A tyrosine on a loop, beside a patch of aliphatic side chains, was the landmark of this site on the ribosome maturation factor RimM from Balneolales.

The target sequence, possibly a single domain of the protein: MIKKTPPGLSELGKVVKAQGTRGGLLIEVFNPASVNELPELVYIRYPDKQWVPYRLSDVREHKSRSRNLFFVILEGISSRTEAESLRDLTLMTDQPVSAIEDEESSVAGYNVLRSDGSHIGVVSDILETPAYDILVIQAGEKQVLIPWVDQYVTDCDHTEEQVMTKNTLDLESLA

The starting design, a 76-residue helical minibinder: NKRPDLFIQTIKLLFYIFKLAVAEAKDEEDILDEFEYFKDNVEYVVEKFQIDLEDLPEDDRKFFLKILDYIEENSN

Computed backbone of the complex, before any changes:
């Protein structure tokens, strides 16, 4: 059965699941977007009910680094039980949805350096997770995984094709 | 295609980051949030990689199963 879209609204994405204990949601958008391009207001289509508006707050860049996946808080949804009740429901918007560029492919082959300038290895892949992107670094015969967050990645220089890191010794020892 | 070595390294990283976050947590609510993030990330990685457990070395398989047991014991 084809669902009806209300006039003036278009599909943004869907709720994948509750995430966290404070009403957070993992959402999947149908068209890739950046955090800054998500609308301030979304509508959730309830079964056999009208569309209910919610204001987005607390959109987390590190939790929505994937082109399609974002962590969000909806105002008024403050518990995991409430958030879980929204699982699989459709998010709608009254605003245009923009495409985003694929950032992950732009750093493949970059050199990865420690804070003292020494070489760790070369980026061979990027793993996208709901929480953060993870750099997969080929370091000789080992692979080193570094979360792409400010705690560990200090700079990405596209001119020199280098990723600068800090605090990585423990991560290197996991390899 | 499935890369079991990368899978288990990713699980080990997620657990390490979780332990750091718990050590730095200010109260029980922060610990519960960090656990839920850890659980959700492990579940995502499991679904993404689609690893057959028989493809993991025995020590790695035992480690991963302990992680799943821990998650189950602390869910709810």
């Amino acid at each position: 059965m084809i669902k009806k879209t209300p006039p003036g609204l278009s599909e943004l994405g869907k709720v994948v699941k509750a995430q966290g204990t404070r009403g957070g949601l993992l959402i999947e958008v149908f068209n890739p977007a950046s955090v800054n391009e998500l609308p301030e207001l979304v509508y959730i289509r309830y079964p056999d009910k009208q569309w209910v508006p919610y204001r987005l707050s607390d959109v987390r860049e590190h939790k929505s680094r994937s082109r399609n996946l974002f962590f969000v808080i909806l105002e008024g949804i403050s518990s995991r039980t409430e958030a879980e009740s929204l699982r699989d429901l459709t998010l709608m918007t009254d605003q245009p949805v923009s495409a985003i560029e694929d950032e992950e492919s732009s750093v493949a082959g970059y050199n990865v350096l420690r804070s003292d300038g020494s070489h760790i290895g070369v980026v061979s892949d990027i793993l996208e997770t709901p929480a953060y992107d993870i750099l997969v670094i080929q370091a000789g015969e080992k692979q080193v995984l570094i979360p792409w967050v400010d705690q560990y990645v200090t700079d990405c220089d596209h001119t020199e094709e280098q990723v600068m890191t800090k605090n990585t010794l423990d991560l290197e020892s996991l390899a | 295609n499935k890369r079991p070595d990368l899978f288990i390294q990713t699980i080990k990283l997620l657990f390490y980051i979780f332990k750091l976050a718990v050590a730095e947590a200010k109260d029980e609510e922060d610990i519960l949030d960090e656990f839920e993030y850890f659980k959700d990330n492990v579940e995502y990685v499991v679904e993404k990689f689609q690893i057959d457990l028989e493809d993991l070395p025995e020590d790695d398989r035992k480690f991963f199963l302990k992680i799943l047991d821990y998650i189950e014991e602390n869910s709810n």

All structures and outcomes here were predicted by a structural model and, however plausible, remain unverified by experiment. Each mutant was made from the best design so far, called the baseline, and compared with it.

## Mutant 1: Q9I+L14A

Within the binder, Q9I+L14A decreased predicted affinity for the target. On helix 1, I9 kept the glutamine's contact with target L145 and added A175, but A14 barely reached target Y132, against which the leucine had rested. The binder shifted and made new contacts elsewhere. Uncovering the tyrosine may have outweighed those gains, although neither substitution was tested alone.

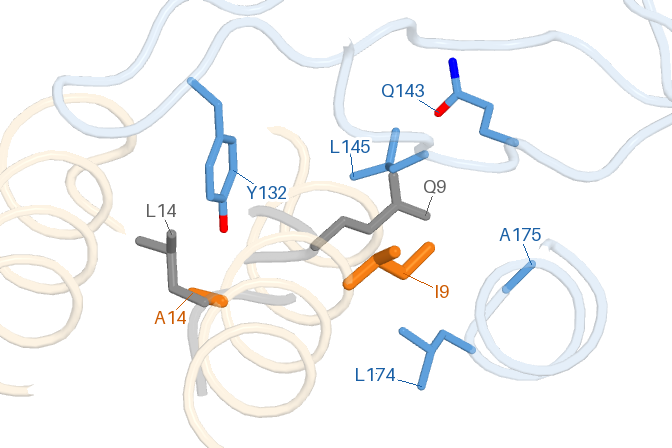
Q9I+L14A near target Y132, L145 and A175, with old side chains in gray, new ones in orange and target residues in blue. In every panel, a dashed line is a polar contact in that particular model; a bond that most other predictions lack is treated as absent in the text.

## Mutant 2: L6D+L32K

The L6D+L32K mutant was predicted to bind far less tightly than the baseline. Binder L6 had nestled against target L127, V136 and L145, whereas L32, on helix 2, had no stable contact. The mutant could not be placed reliably on the target. The cost of burying a carboxylate among hydrocarbons was a plausible cause, though L32K might also have disturbed the binder's fold.

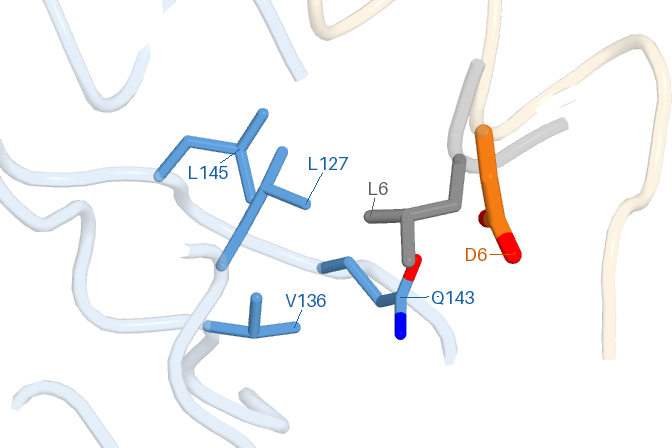
L6D beside target L127, V136 and L145.

## Mutant 3: L20F

As for L20F, the modelled binder ended up binding about as well as before. On helix 1, the leucine had grazed target Y152, while the phenylalanine leaned on Q151. The pose shifted, with binder Y44 gaining a hydrogen bond to the backbone of target E128 and binder L6 losing target L127. Gains and losses may have cancelled.

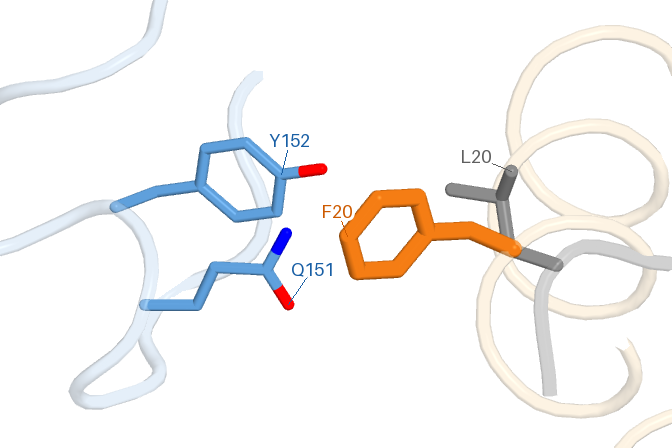
L20F beside target Q151 and Y152.

## Mutant 4: L6F+E36L

Following L6F+E36L, the complex showed essentially unchanged predicted binding. F6 kept target V136 and L145 but lost L127, which binder K48 now touched. Position 36, on helix 2, made no lasting contact in either form. Position 6 thus appeared to tolerate a larger hydrophobic residue, and the starting design remained the baseline.

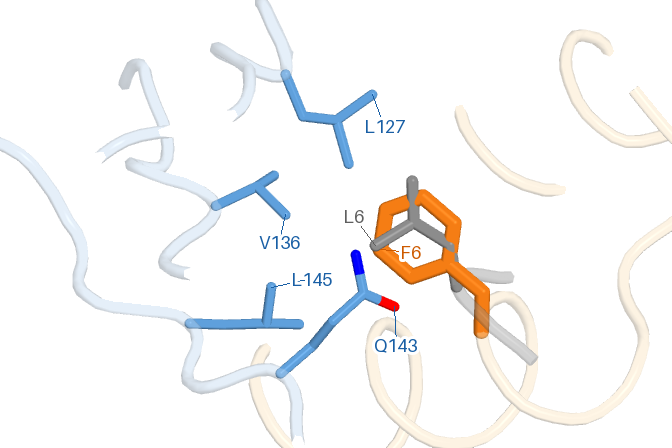
L6F with target L127, V136 and L145.

## Mutant 5: Y16M+N41T

Given Y16M+N41T, the model expected improved binding, and this mutant became the baseline. On helix 1, M16 gave up the tyrosine's hydrogen bond to target D170 but still lay against D170, L171 and L174. Binder L13 also reached target L174. On helix 2, T41 settled against target T129 and A131, which the asparagine had only brushed.

A flexible methionine may have suited the target's helical leucines, and threonine's methyl group may have suited the loop, but the credit could not be divided. The hydrogen bond from binder Y44 to target E128 also formed, as it had in mutants that brought no gain.

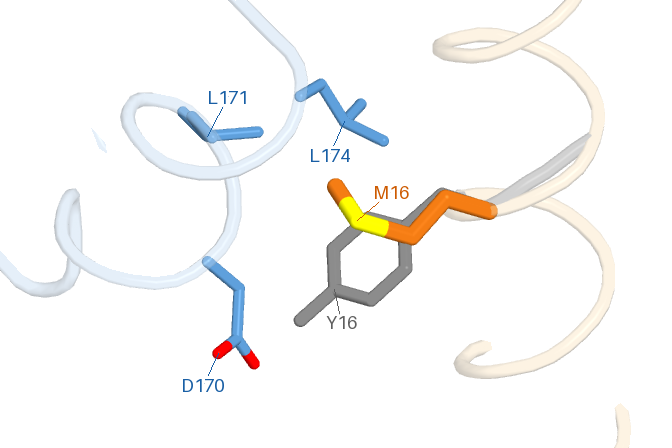
Y16M near target D170, L171 and L174, with the old binder laid onto the new pose.

## Mutant 6: D30Y+E34W

The D30Y+E34W change lowered the binder's computed affinity. Neither acidic residue on helix 2 had held a target contact. Y30 made none either, and W34 only skimmed target Y132. The contacts did not explain the loss, though exchanging charges for largely unpartnered aromatic rings may have been unfavorable.

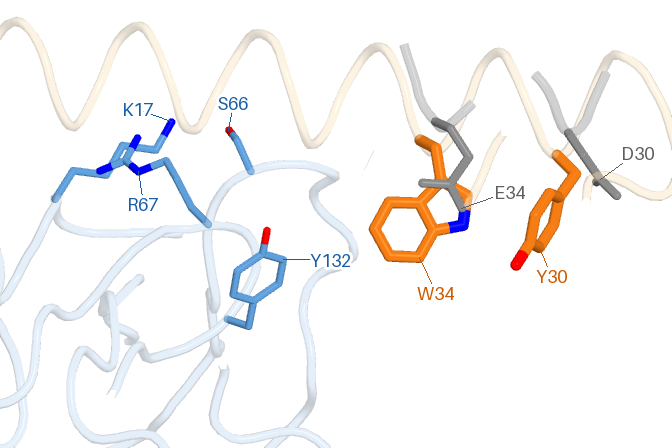
D30Y+E34W with target K17, S66, R67 and Y132.

## Mutant 7: L20S+E24R

The L20S+E24R mutant bound less tightly than the baseline in the model. S20 lost the leucine's light touch on target Y152, and R24, a turn further along helix 1, barely met target Q151. Binder I17 also came away from Y152, suggesting that L20 might have supported neighboring packing in a way a small polar serine could not.

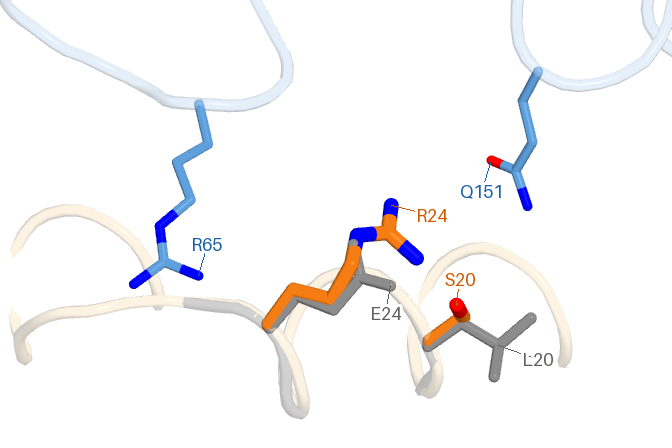
L20S+E24R near target R65 and Q151, with the old binder laid onto the new pose.

## Mutant 8: V45I

With V45I, predicted binding ended up about where it had been. Valine and isoleucine both made only glancing contact with target T129 from helix 2, so the extra carbon apparently found nothing useful to fill.

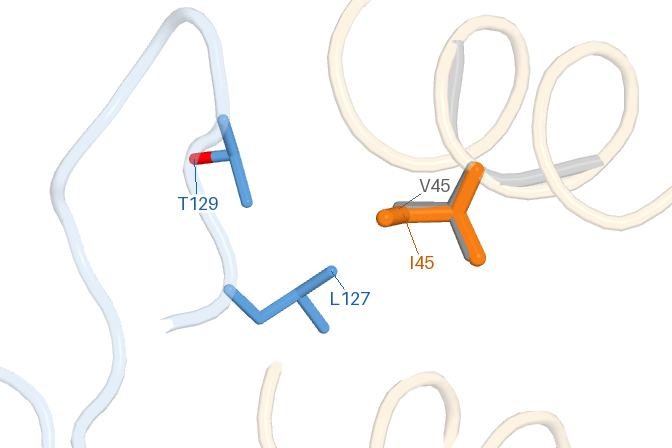
V45I near target L127 and T129, with the old binder overlaid.

## Mutant 9: L13I+Y44T

Following L13I+Y44T, the modelled complex showed impaired binding. On helix 1, L13 had sat among target I134, L145, P147 and L174; isoleucine, which branches closer to the backbone, lost I134 and L174 and gained L171. On helix 2, T44 kept target P130 but lost T129 and the hydrogen bond to E128. Binder L6 and M16 also lost some packing, while K12 gained target L174. Either the altered shape at 13 or the missing ring at 44 could have been responsible.

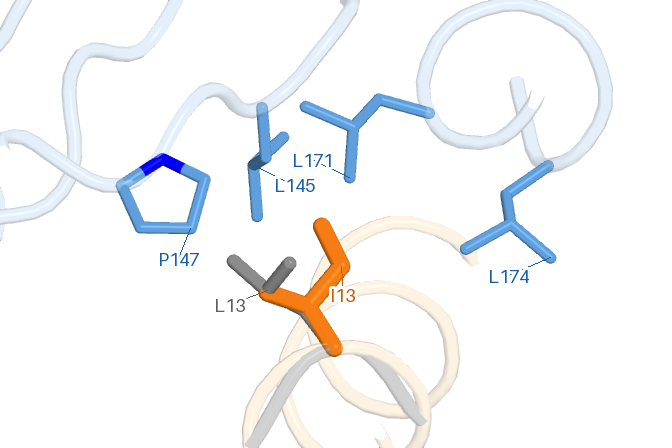
L13I among target L145, P147, L171 and L174, with the old binder overlaid.

## Mutant 10: L6A+K12M

Given L6A+K12M, the model expected greatly diminished binding. No dependable bound arrangement emerged. Binder K12 had scarcely touched target L174, whereas L6 had covered the hydrophobic patch on the target's strands. Alanine was probably too short for that patch, which fitted the earlier mutants containing aspartate and phenylalanine, although each carried a second substitution.

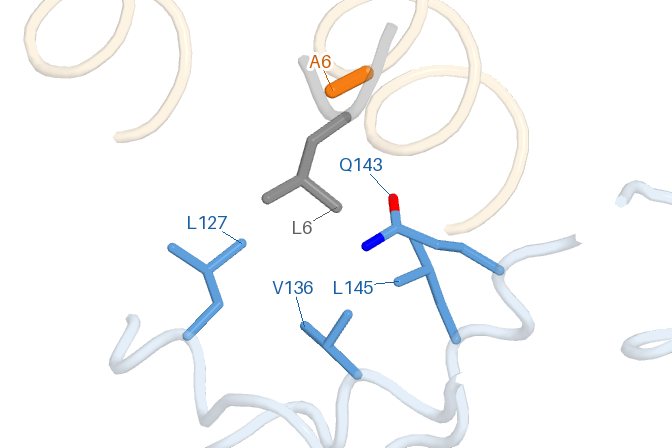
L6A beside target L127, V136 and L145.

## Mutant 11: K12A

Within the binder, K12A did not appreciably alter predicted affinity. Alanine, like lysine, only grazed target L174. The lysine therefore seemed dispensable, pointing further toward L6A as the cause of the preceding loss.

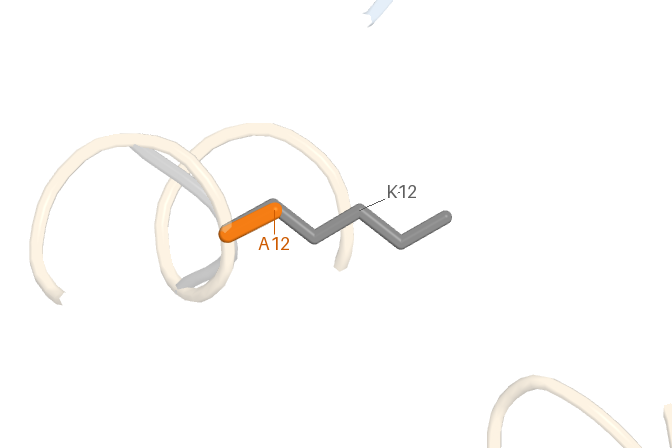
K12A with the old binder overlaid and no target residue close enough to draw.

## Mutant 12: L20I+E24I

The L20I+E24I mutant was predicted to bind far less tightly than the baseline. I20 still brushed target Y152, and position 24 still lacked a stable partner. Elsewhere, binder L6 lost target V136 and binder I17 lost target Y152. These changes hardly explained so large a drop. Beta-branched residues favor helices less than leucine or glutamate do, so helix 1 itself may have suffered.

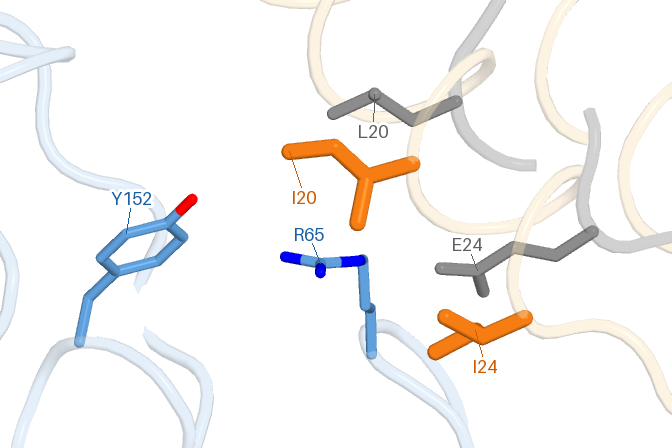
L20I+E24I with target R65 and Y152.

## Mutant 13: D33E+Y44W

As for D33E+Y44W, the binder ended up with better predicted binding and became the baseline. W44 gave up the tyrosine's hydrogen bond but spread its larger ring over target L127, E128, T129 and P130. On the same helix, E33 formed a salt bridge with target R60, where the shorter aspartate had found no partner.

The pose shifted as well. Binder Y37 hydrogen-bonded to target H62 and binder D40 paired with target K17, while binder I17 and T41 lost target Y152 and A131, respectively. Broader aromatic packing, the new polar contacts or both could have supplied the gain.

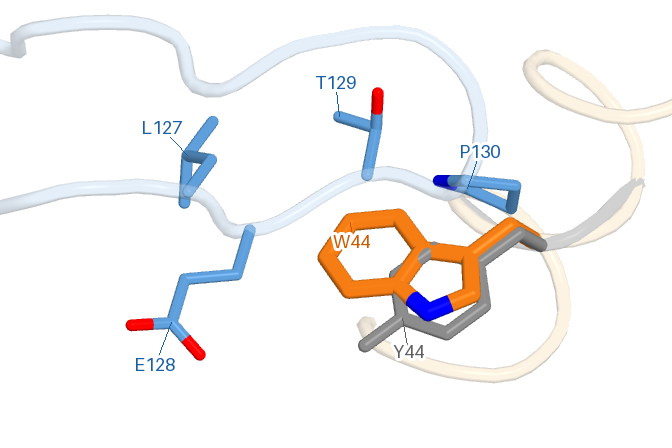
Y44W against target L127, E128, T129 and P130, with the old binder overlaid.

## Mutant 14: Y37P

Following Y37P, the complex showed improved computed binding, and the substitution was carried forward. Y37 had touched target Q19, H62 and A131, with a hydrogen bond to H62, whereas proline barely reached A131. The contacts did not account for the gain. Proline lacks a backbone amide hydrogen and usually disrupts helices, so it may have adjusted helix 2, or removing the bulky ring may have eased the fit.

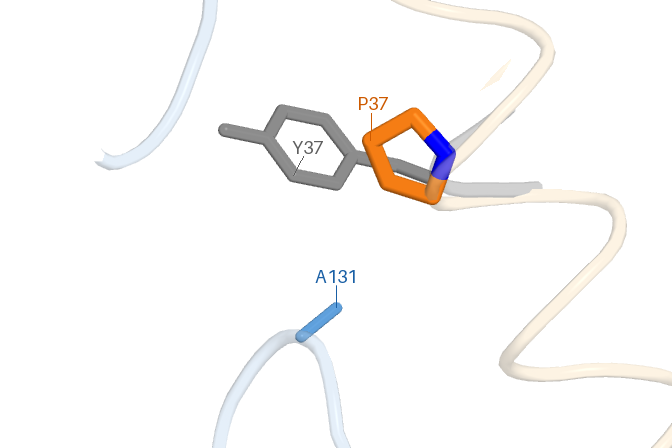
Y37P near target A131, with the old binder overlaid.

## Mutant 15: D5N

Given D5N, the model expected essentially unaltered binding. Near the start of helix 1, the aspartate's faint contact with target Q143 disappeared. Further along, binder I17 met target S66, and binder L20 and E24 engaged target R65, the latter through a salt bridge, while binder L6 lost target V136. The additional contacts brought no net benefit.

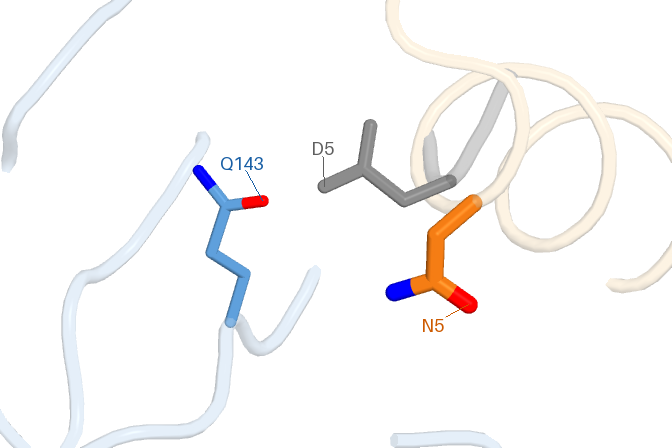
D5N beside target Q143.

## Mutant 16: D27G+P37L

The D27G+P37L change left predicted affinity about the same and was not kept. Position 27, in a binder loop, stayed off the target. L37 rested on target A131, and binder T41 gained target P130 and A131. Unless the glycine masked a difference, leucine served as well as proline, suggesting that the earlier gain owed more to removing tyrosine than to any helix distortion.

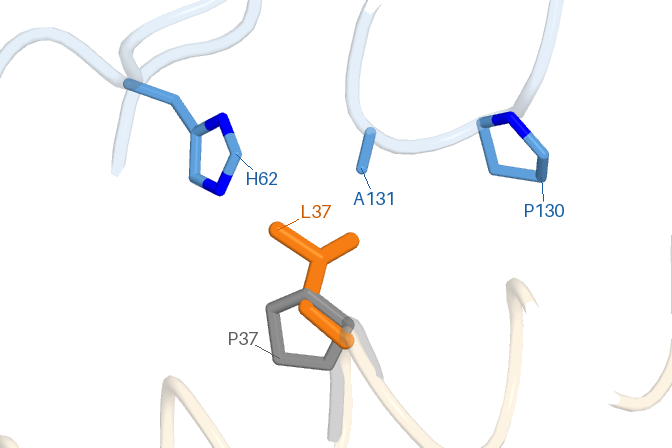
P37L near target H62, P130 and A131, with the old binder overlaid.

## Mutant 17: L13E+L20Q

The L13E+L20Q mutant was expected to bind less tightly than the baseline. E13 kept target L145 and L174 and added L171, but lost I134 and P147. Q20 gained a hydrogen bond to target Q151, while binder L6 and I17 lost target V136 and Y132, respectively. A charge in the hydrophobic center was the likelier cause, though the substitutions were not separated.

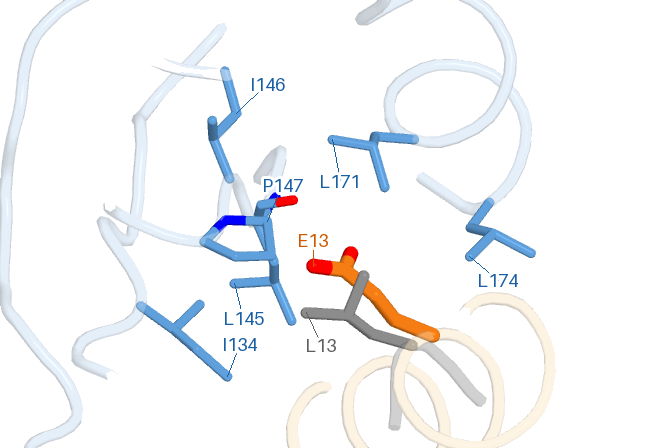
L13E among target I134, L145, P147, L171 and L174.

## The resulting design

The best design was mutant 14, which carried Y16M+D33E+Y37P+N41T+Y44W. It was predicted to bind far better than the starting design, with a confidently modelled interface.

Its sequence: NKRPDLFIQTIKLLFMIFKLAVAEAKDEEDILEEFEPFKDTVEWVVEKFQIDLEDLPEDDRKFFLKILDYIEENSN

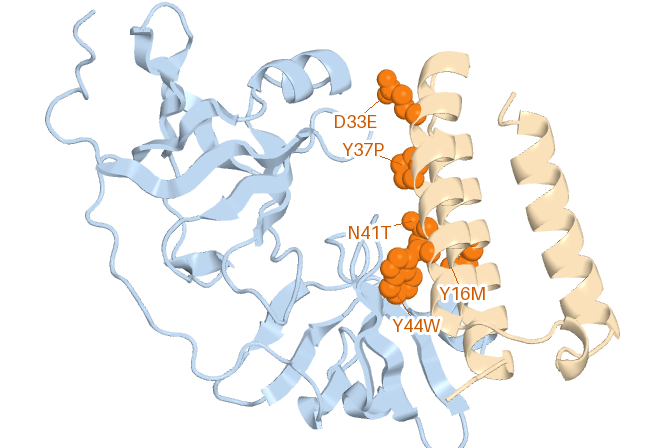
The whole final complex, with the target in pale blue, the binder in pale orange and side chains that differ from the start as orange spheres.

## What the predictions favored

The predictions favored a hydrophobic face on helix 1. Binder L6 lay on target V136 and L145, and binder L13 among target I134, L145, P147 and L174. Binder L14 and I17 covered the landmark target Y132, and binder M16 met target L171 and L174. Position 6 appeared to need the bulk of leucine or phenylalanine, and designs with leucine at 13 and 14 fared best. At the rim, binder R3 and Q9 hydrogen-bonded to target Q143.

On helix 2, the favored designs placed a broad aromatic, W44, across target L127 to P130, flanked by binder T41 on target T129 and binder F49 on target L127. Proline, and apparently leucine, suited position 37 better than tyrosine. The salt bridges of binder E33 and D40 were not among the final contacts, so they seemed less central than this packing.

Mostly on the evidence of paired substitutions, the predictions argued against a charge at 6 or 13, a small side chain at 6, 14 or 44, isoleucine at 13 or at both 20 and 24, serine at 20 with arginine at 24, and aromatic rings at 30 and 34, where the target offered them little to rest on.